# Mutations in a minibinder against a cupin type-2 domain-containing protein

The target is a cupin type-2 domain-containing protein from Actinomycetes.

Target sequence: MSTESTGAETSRAVGGVGGAGDTGAGSGAGDTGATGEVQLDNGIFRVTRWTIEPGGVIPMHRHEHEYVVVPMVTDTMHVRNSGGTELTAELHAGVSYTRPAGSEHEVSNPDGEDAVIFVEVERL

Starting binder: MKKKRKKEILSLLNELLDLLKNKRGSKAYIFAADTYQNIMNGFKFTEKSEELILKILKEDIKEAKQ

Computed backbone of the complex, before any changes:
């Protein structure tokens, strides 16, 4: 009759419940306009699909592991690095690229008409 | 980024990454590696960022040669 349940839950951000961010959970687009959905994590690779709605942002975050980015759309996004440099990243659907461990940046879709969508594959 | 500036930045990046090959966890190495990858990916830094990159790389090369 009794059940015992315990779970480590990543926060959810739907309608002001919890925060939004790049925690890797399937959180909603809350107040940042960006959603990360962890598709798999087998202890060697962690794969997350990110969606940044028009005007959305993945807030400043640091990558502990090197990773591959796989764009799902052809579009442009903006990157602001913690060291103060800024750049425009032109993404091409299916054209992957690598990113080093230790990078720290904010990624946004400030003037887009469509969502920017990419998959990150981290090597844990 | 203009061709001449890109060549200068890449030259400084290659030098610094080699100088710091045994210090890959350092902030200087990570900055250089990140900048190198963004350039190789064809991403476009603002002109202000290009000037900042040049300044940082020259300073870090001097420090690494100390």
């Amino acid at each position: 009759m009794s059940t015992e349940s315990t779970g480590a839950e990543t926060s959810r951000a739907v309608g002001g419940v919890g925060g939004a961010g790049d925690t890797g959970a399937g959180s909603g687009a809350g107040d940042t306009g960006a959603t990360g959905e962890v598709q798999l994590d087998n202890g060697i690779f962690r794969v997350t699909r990110w969606t940044i709605e028009p005007g959305g942002v993945i807030p400043m975050h640091r990558h502990e592991h090197e990773y591959v980015v796989v764009p799902m759309v052809t579009d442009t996004m903006h990157v602001r690095n913690s060291g103060g440099t800024e750049l425009t990243a032109e993404l091409h659907a299916g054209v992957s690229y690598t990113r080093p461990a230790g990078s720290e940046h904010e990624v946004s879709n400030p003037d887009g008409e469509d969502a920017v969508i990419f998959v990150e594959v981290e090597r844990l | 980024m203009k061709k001449k500036r890109k060549k200068e930045i890449l030259s400084l990046l290659n030098e610094l990454l080699d100088l710091l090959k045994n210090k890959r966890g350092s902030k200087a190495y990570i900055f250089a590696a990140d900048t190198y990858q963004n350039i190789m990916n064809g991403f476009k830094f603002t002109e202000k960022s290009e000037e900042l990159i040049l300044k940082i790389l020259k300073e870090d090369i001097k420090e690494a040669k100390q």

All structures and binding effects described here are computed, and confirming them would take experiments.

## Step 1: p.Phe45Trp and p.Ser49His

With p.Phe45Trp and p.Ser49His, the binder is predicted to bind much more weakly. Originally, loop residue Phe45 rests against target Thr85 and Leu87, while Ser49 in helix 3 hydrogen-bonds to the target's Glu86 backbone. The variant cannot be placed reliably, so crowding by the larger rings is only a possible explanation. The starting binder remains the working design.

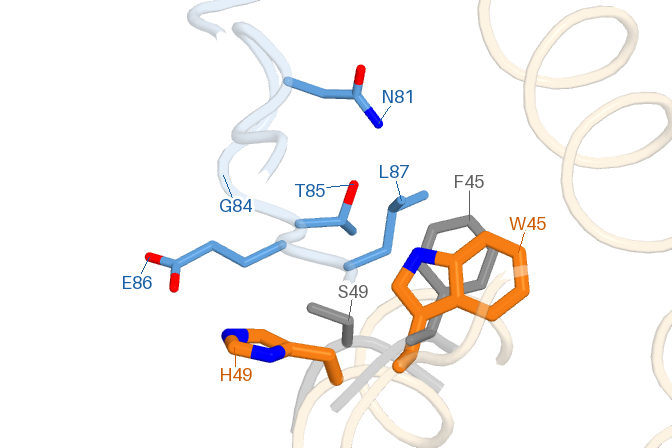
Mutations p.Phe45Trp and p.Ser49His near target Thr85, Glu86 and Leu87, with old side chains gray, new ones orange and target residues blue. Only one of the repeated predictions is pictured each time, with dashes for its possible hydrogen bonds; the text counts only contacts that most of the models share.

## Step 2: p.Ile30Val and p.Asn38Ser

The modelled interaction gets stronger with p.Ile30Val and p.Asn38Ser, both in helix 2. Val30 still touches target Gly102, and Ser38 keeps the hydrogen bond to target Arg99 while releasing target Leu87. Binder Ala33 and Asp34 replace Gln37 against target Pro100, suggesting that smaller side chains let the helix settle differently. Both mutations enter the working design.

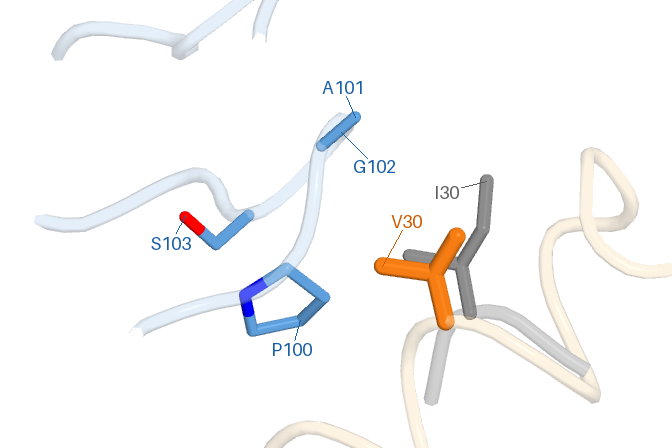
Mutation p.Ile30Val beside target Pro100, Ala101, Gly102 and Ser103.

## Step 3: p.Asp34Met and p.Lys44Asn

Computed binding goes down with p.Asp34Met and p.Lys44Asn, and neither is kept. In helix 2, Met34 touches more of the target but gives up the salt bridge from Asp34 to target Arg99. Loop residue Asn44 adds a hydrogen bond to target Glu90. These gains may not repay the cost of placing a nonpolar side chain among polar groups.

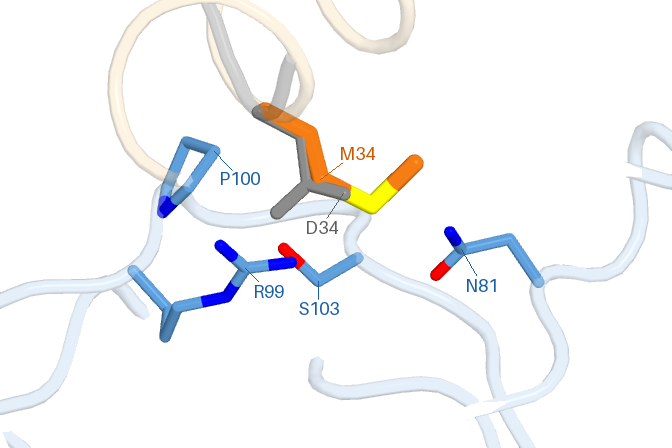
Mutation p.Asp34Met among target Asn81, Arg99, Pro100 and Ser103.

## Step 4: p.Asp34Asn and p.Asn41Tyr

The design carrying p.Asp34Asn and p.Asn41Tyr is predicted to bind more tightly. Asn34 exchanges the salt bridge with target Arg99 for packing and a backbone hydrogen bond, and also bonds to target Ser103. Further along helix 2, Tyr41 retains contact with target Tyr97 and adds two hydrogen bonds to target Thr98. This wider polar network plausibly outweighs the lost charge pair, and both mutations join the working design.

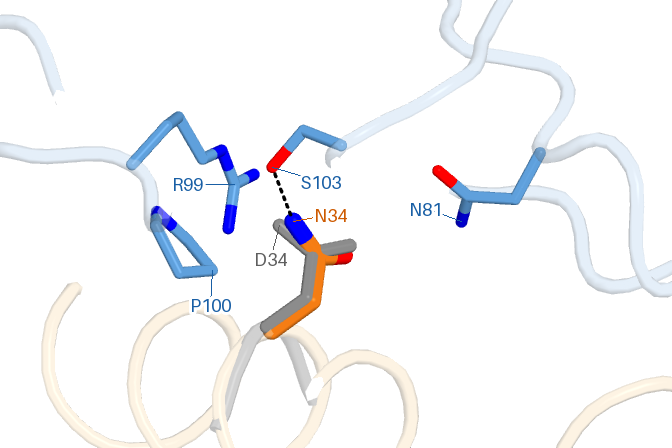
Mutation p.Asp34Asn among target Asn81, Arg99, Pro100 and Ser103.

## Step 5: p.Phe43Tyr and p.Leu52Gln

The calculation strongly disfavors p.Phe43Tyr with p.Leu52Gln, so both are dropped. Loop residue Tyr43 keeps the phenylalanine's contacts with target Leu87, Ala89 and Tyr97 but loses Arg99. In helix 3, Gln52 trades packing against target Gly84 for a hydrogen bond to the neighboring Gly83 backbone. Both mutations add polar groups, which may be costly to remove from water.

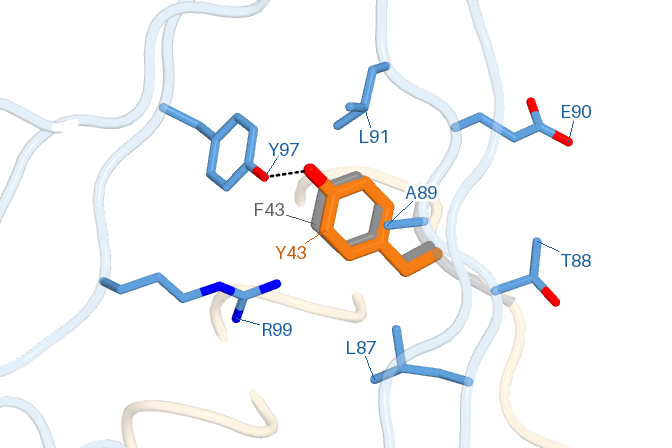
Mutation p.Phe43Tyr near target Leu87, Ala89, Tyr97 and Arg99.

## Step 6: p.Tyr41Phe and p.Phe43Tyr

The predicted effect of p.Tyr41Phe and p.Phe43Tyr is strongly negative. Lacking a hydroxyl, Phe41 loses both hydrogen bonds to target Thr98, while Tyr43 leaves target Tyr97 and Arg99 and meets Glu90. A hydroxyl appears useful on the first ring and unwelcome on the second. The working design stands.

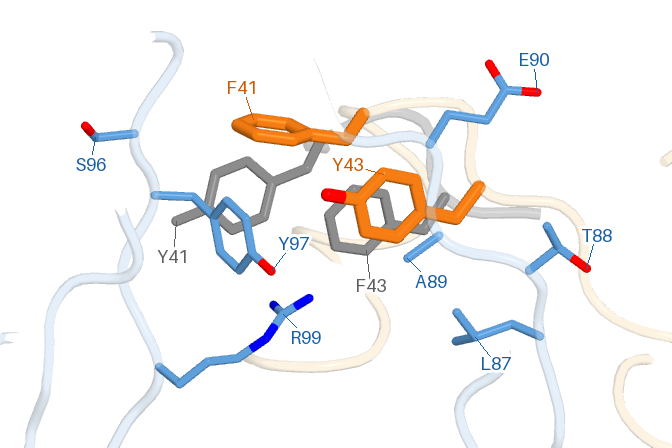
Mutations p.Tyr41Phe and p.Phe43Tyr near target Leu87, Glu90 and Tyr97.

## Step 7: p.Asn34Gln and p.Phe43Glu

Together, p.Asn34Gln and p.Phe43Glu make the modelled interaction much weaker and are discarded. The longer Gln34 bonds to target Asn81 instead of Arg99 and Ser103. Glu43 forms a salt bridge with target Arg99, but loses target Tyr97 and puts a charge beside the target's nonpolar Leu87 and Ala89, probably a poor exchange.

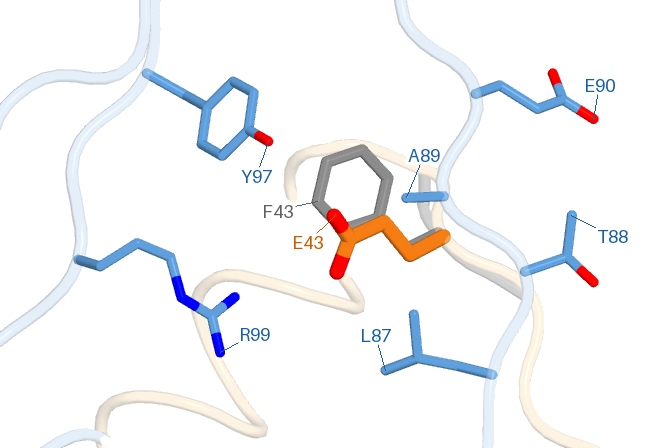
Mutation p.Phe43Glu near target Leu87, Ala89, Tyr97 and Arg99.

## Step 8: p.Ser38Asp and p.Tyr41Asn

After p.Ser38Asp and p.Tyr41Asn, computed binding goes down sharply. Asp38 turns the serine's hydrogen bond with target Arg99 into a salt bridge and presses against target Leu87. Returning to Asn41 removes both bonds to target Thr98. That loss, partial burial of the new charge, or both could be responsible. Neither mutation is retained.

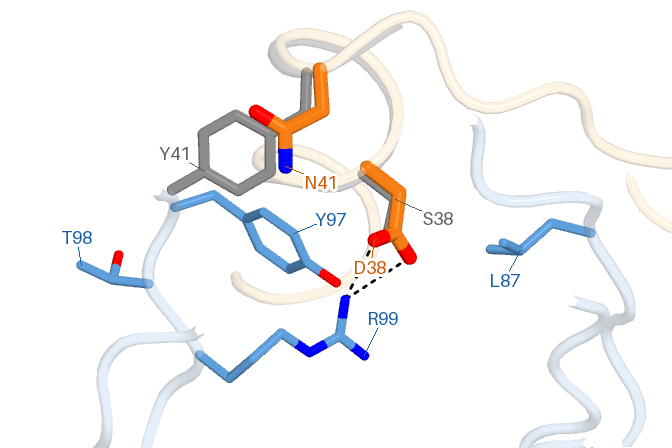
Mutations p.Ser38Asp and p.Tyr41Asn beside target Leu87, Tyr97, Thr98 and Arg99.

## Step 9: p.Tyr41Glu and p.Phe43Tyr

Combining p.Tyr41Glu with p.Phe43Tyr is heavily disfavored by the calculation. Glu41 only grazes target Tyr97 and makes no bonds to target Thr98. Tyr43 hydrogen-bonds to target Tyr97 in place of packing against it, which seems too little to replace the lost aromatic contacts. The working design is unchanged.

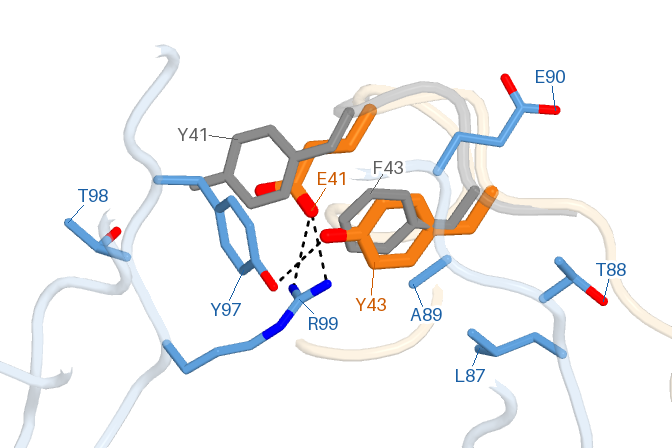
Mutations p.Tyr41Glu and p.Phe43Tyr near target Leu87, Tyr97 and Thr98.

## Step 10: p.Val30Phe and p.Phe43Val

A binder with p.Val30Phe and p.Phe43Val is predicted to bind far more weakly and is set aside. No dependable arrangement emerges, so its contacts cannot explain the result. Phe30 may be too bulky opposite target Gly102, and Val43 too short to span target Leu87 and Tyr97.

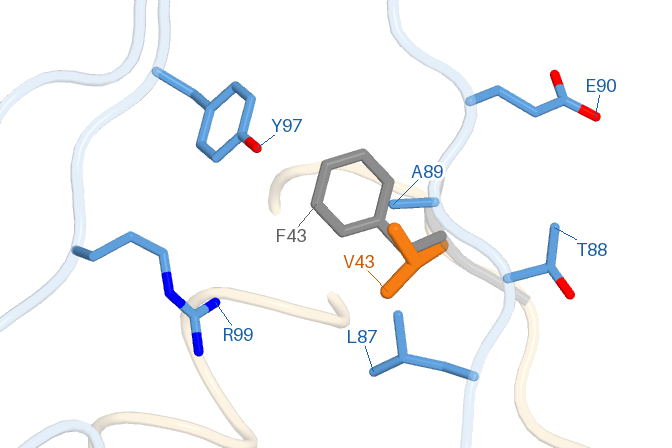
Mutation p.Phe43Val with target Leu87, Ala89, Tyr97 and Arg99.

## Step 11: p.Phe43Gly and p.Thr46Val

The loop mutations p.Phe43Gly and p.Thr46Val have a large negative predicted effect and are not adopted. Glycine removes a ring that touches four target residues and probably loosens the loop. Valine removes the hydroxyl of Thr46, whose backbone pairs with target Glu86. The variant's placement is too uncertain to show which contacts survive.

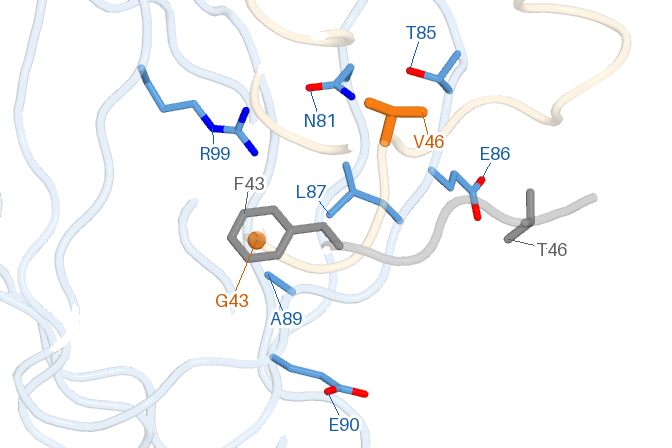
Mutations p.Phe43Gly and p.Thr46Val, overlaid on the working design's pose, near target Glu86, Leu87 and Ala89.

## Step 12: p.Asn34Trp and p.Ser49Thr

With p.Asn34Trp and p.Ser49Thr, the modelled interaction gets weaker. Trp34 reaches target Val79, Asn81 and Leu87, and bonds to target His105 rather than Ser103. However, binder positions 46 and 49 both lose their hydrogen bonds to the target's Glu86 backbone. The extra packing apparently fails to compensate, and the pair is dropped.

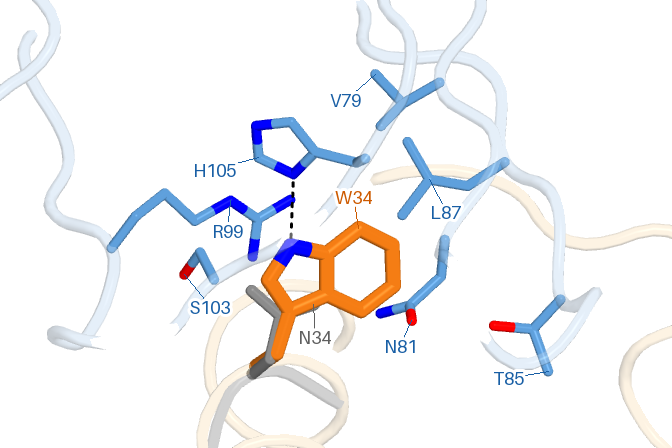
Mutation p.Asn34Trp among target Val79, Asn81, Leu87, Arg99 and His105.

## Step 13: p.Val30Tyr and p.Thr46His

Computed binding falls steeply with p.Val30Tyr and p.Thr46His, leaving the working design as it is. Tyr30 adds contacts with target Pro100, Ser103 and Glu104, and His46 adds one with target Leu87. Meanwhile, binder Asn34 loses its packing and its bond to target Ser103, suggesting that the tyrosine displaces its neighbor one helical turn away.

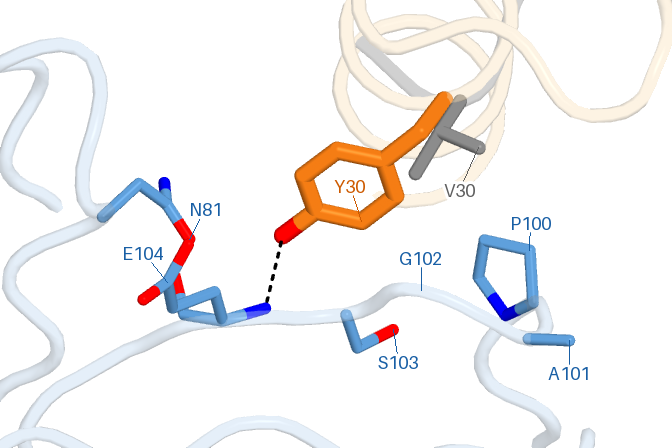
Mutation p.Val30Tyr beside target Pro100, Gly102, Ser103 and Glu104.

## Step 14: p.Tyr41Phe and p.Phe43Leu

The pair p.Tyr41Phe and p.Phe43Leu is strongly disfavored by the calculation and is not kept. Phe41 touches target Thr98 without hydrogen-bonding to it. Leu43 holds target Leu87 and Ala89 but no longer reaches Tyr97 or Arg99. Nonpolar character alone seems insufficient for this pair of positions.

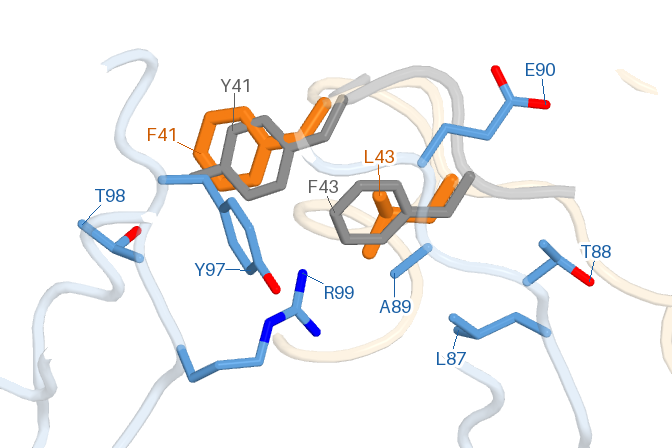
Mutations p.Tyr41Phe and p.Phe43Leu near target Leu87, Ala89, Tyr97 and Thr98.

## Step 15: p.Lys44Ile and p.Ser49Pro

The modelled interaction becomes far weaker with p.Lys44Ile and p.Ser49Pro. Ile44 preserves the backbone pairing with target Thr88, whereas Pro49 loses the serine's hold on target Thr85 and Glu86. Proline lacks both a hydroxyl and a backbone NH, making it the likelier cause, although its effect is not isolated. Both mutations are discarded.

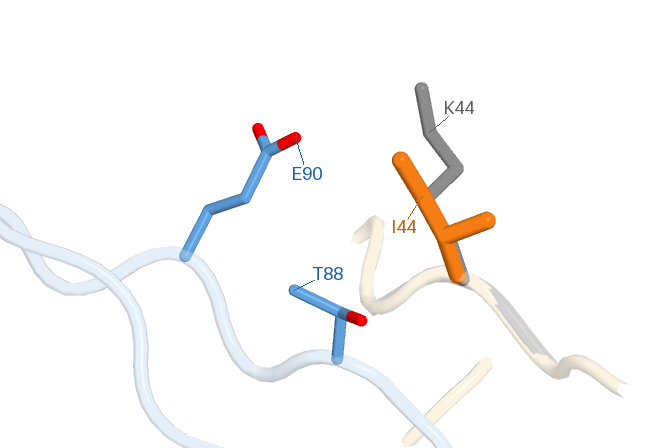
Mutation p.Lys44Ile beside target Thr88 and Glu90.

## Step 16: p.Ser38Ile and p.Lys44Asn

For p.Ser38Ile with p.Lys44Asn, the predicted effect is large and negative. Asn44 keeps the backbone bond to target Thr88. Ile38 lies against target Leu87 and Arg99 but cannot supply the serine's hydrogen bond, and binder Ala33 loses target Pro100. The branched side chain may shift helix 2. Neither mutation is carried forward.

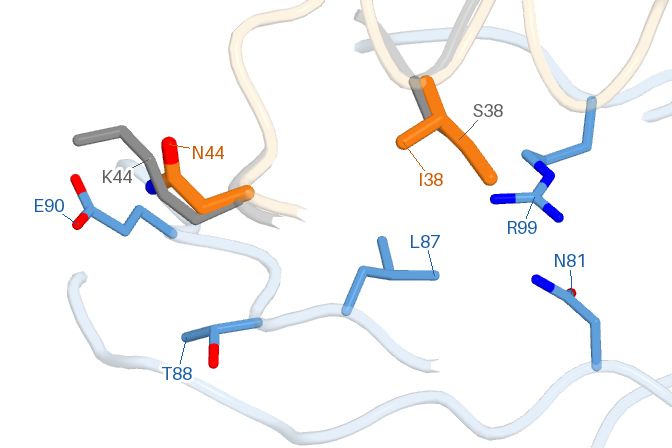
Mutations p.Ser38Ile and p.Lys44Asn near target Leu87, Thr88 and Arg99.

## The design with p.Ile30Val, p.Asp34Asn, p.Asn38Ser and p.Asn41Tyr

The best design combines the mutations of steps 2 and 4. It is predicted to bind more tightly than the starting binder, through a confidently modelled interface.

Final binder: MKKKRKKEILSLLNELLDLLKNKRGSKAYVFAANTYQSIMYGFKFTEKSEELILKILKEDIKEAKQ

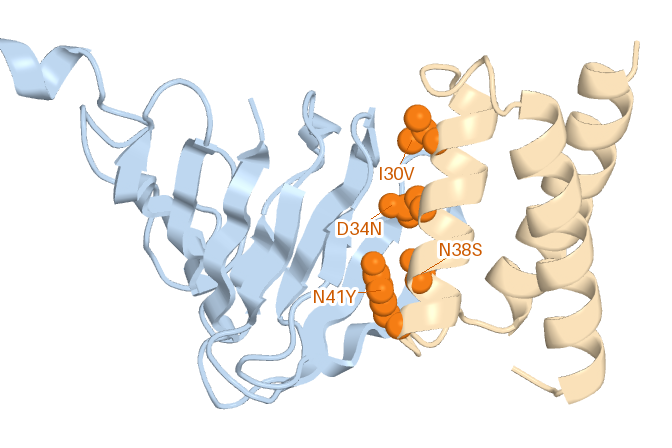
The final complex, with the target pale blue, the binder pale orange and the side chains that differ from the start as orange spheres.

Because every step changes two residues, preferences at single positions are inferences. Along helix 2, the predictions favor compact Val30 and Ala33 against target Gly102 and Pro100, and small, neutral hydrogen-bonding residues, Asn34 and Ser38, around target Arg99. They also favor two aromatic side chains: Tyr41, which touches target Tyr97 and bonds to Thr98, and Phe43, which spans target Leu87, Ala89, Tyr97 and Arg99.

Along the target's Gly84 to Glu90 strand, the favored arrangement pairs the backbones of binder Lys44 and Thr46 with target Thr88 and Glu86. Binder Ser49 adds a hydrogen bond, while Phe45, Leu52 and Ile53 supply nonpolar packing.

The calculations argue against replacing binder Phe43, removing the Tyr41 hydroxyl, or adding bulk at positions 30, 34, 38 and 49, even where the substitute offers more packing or a new salt bridge.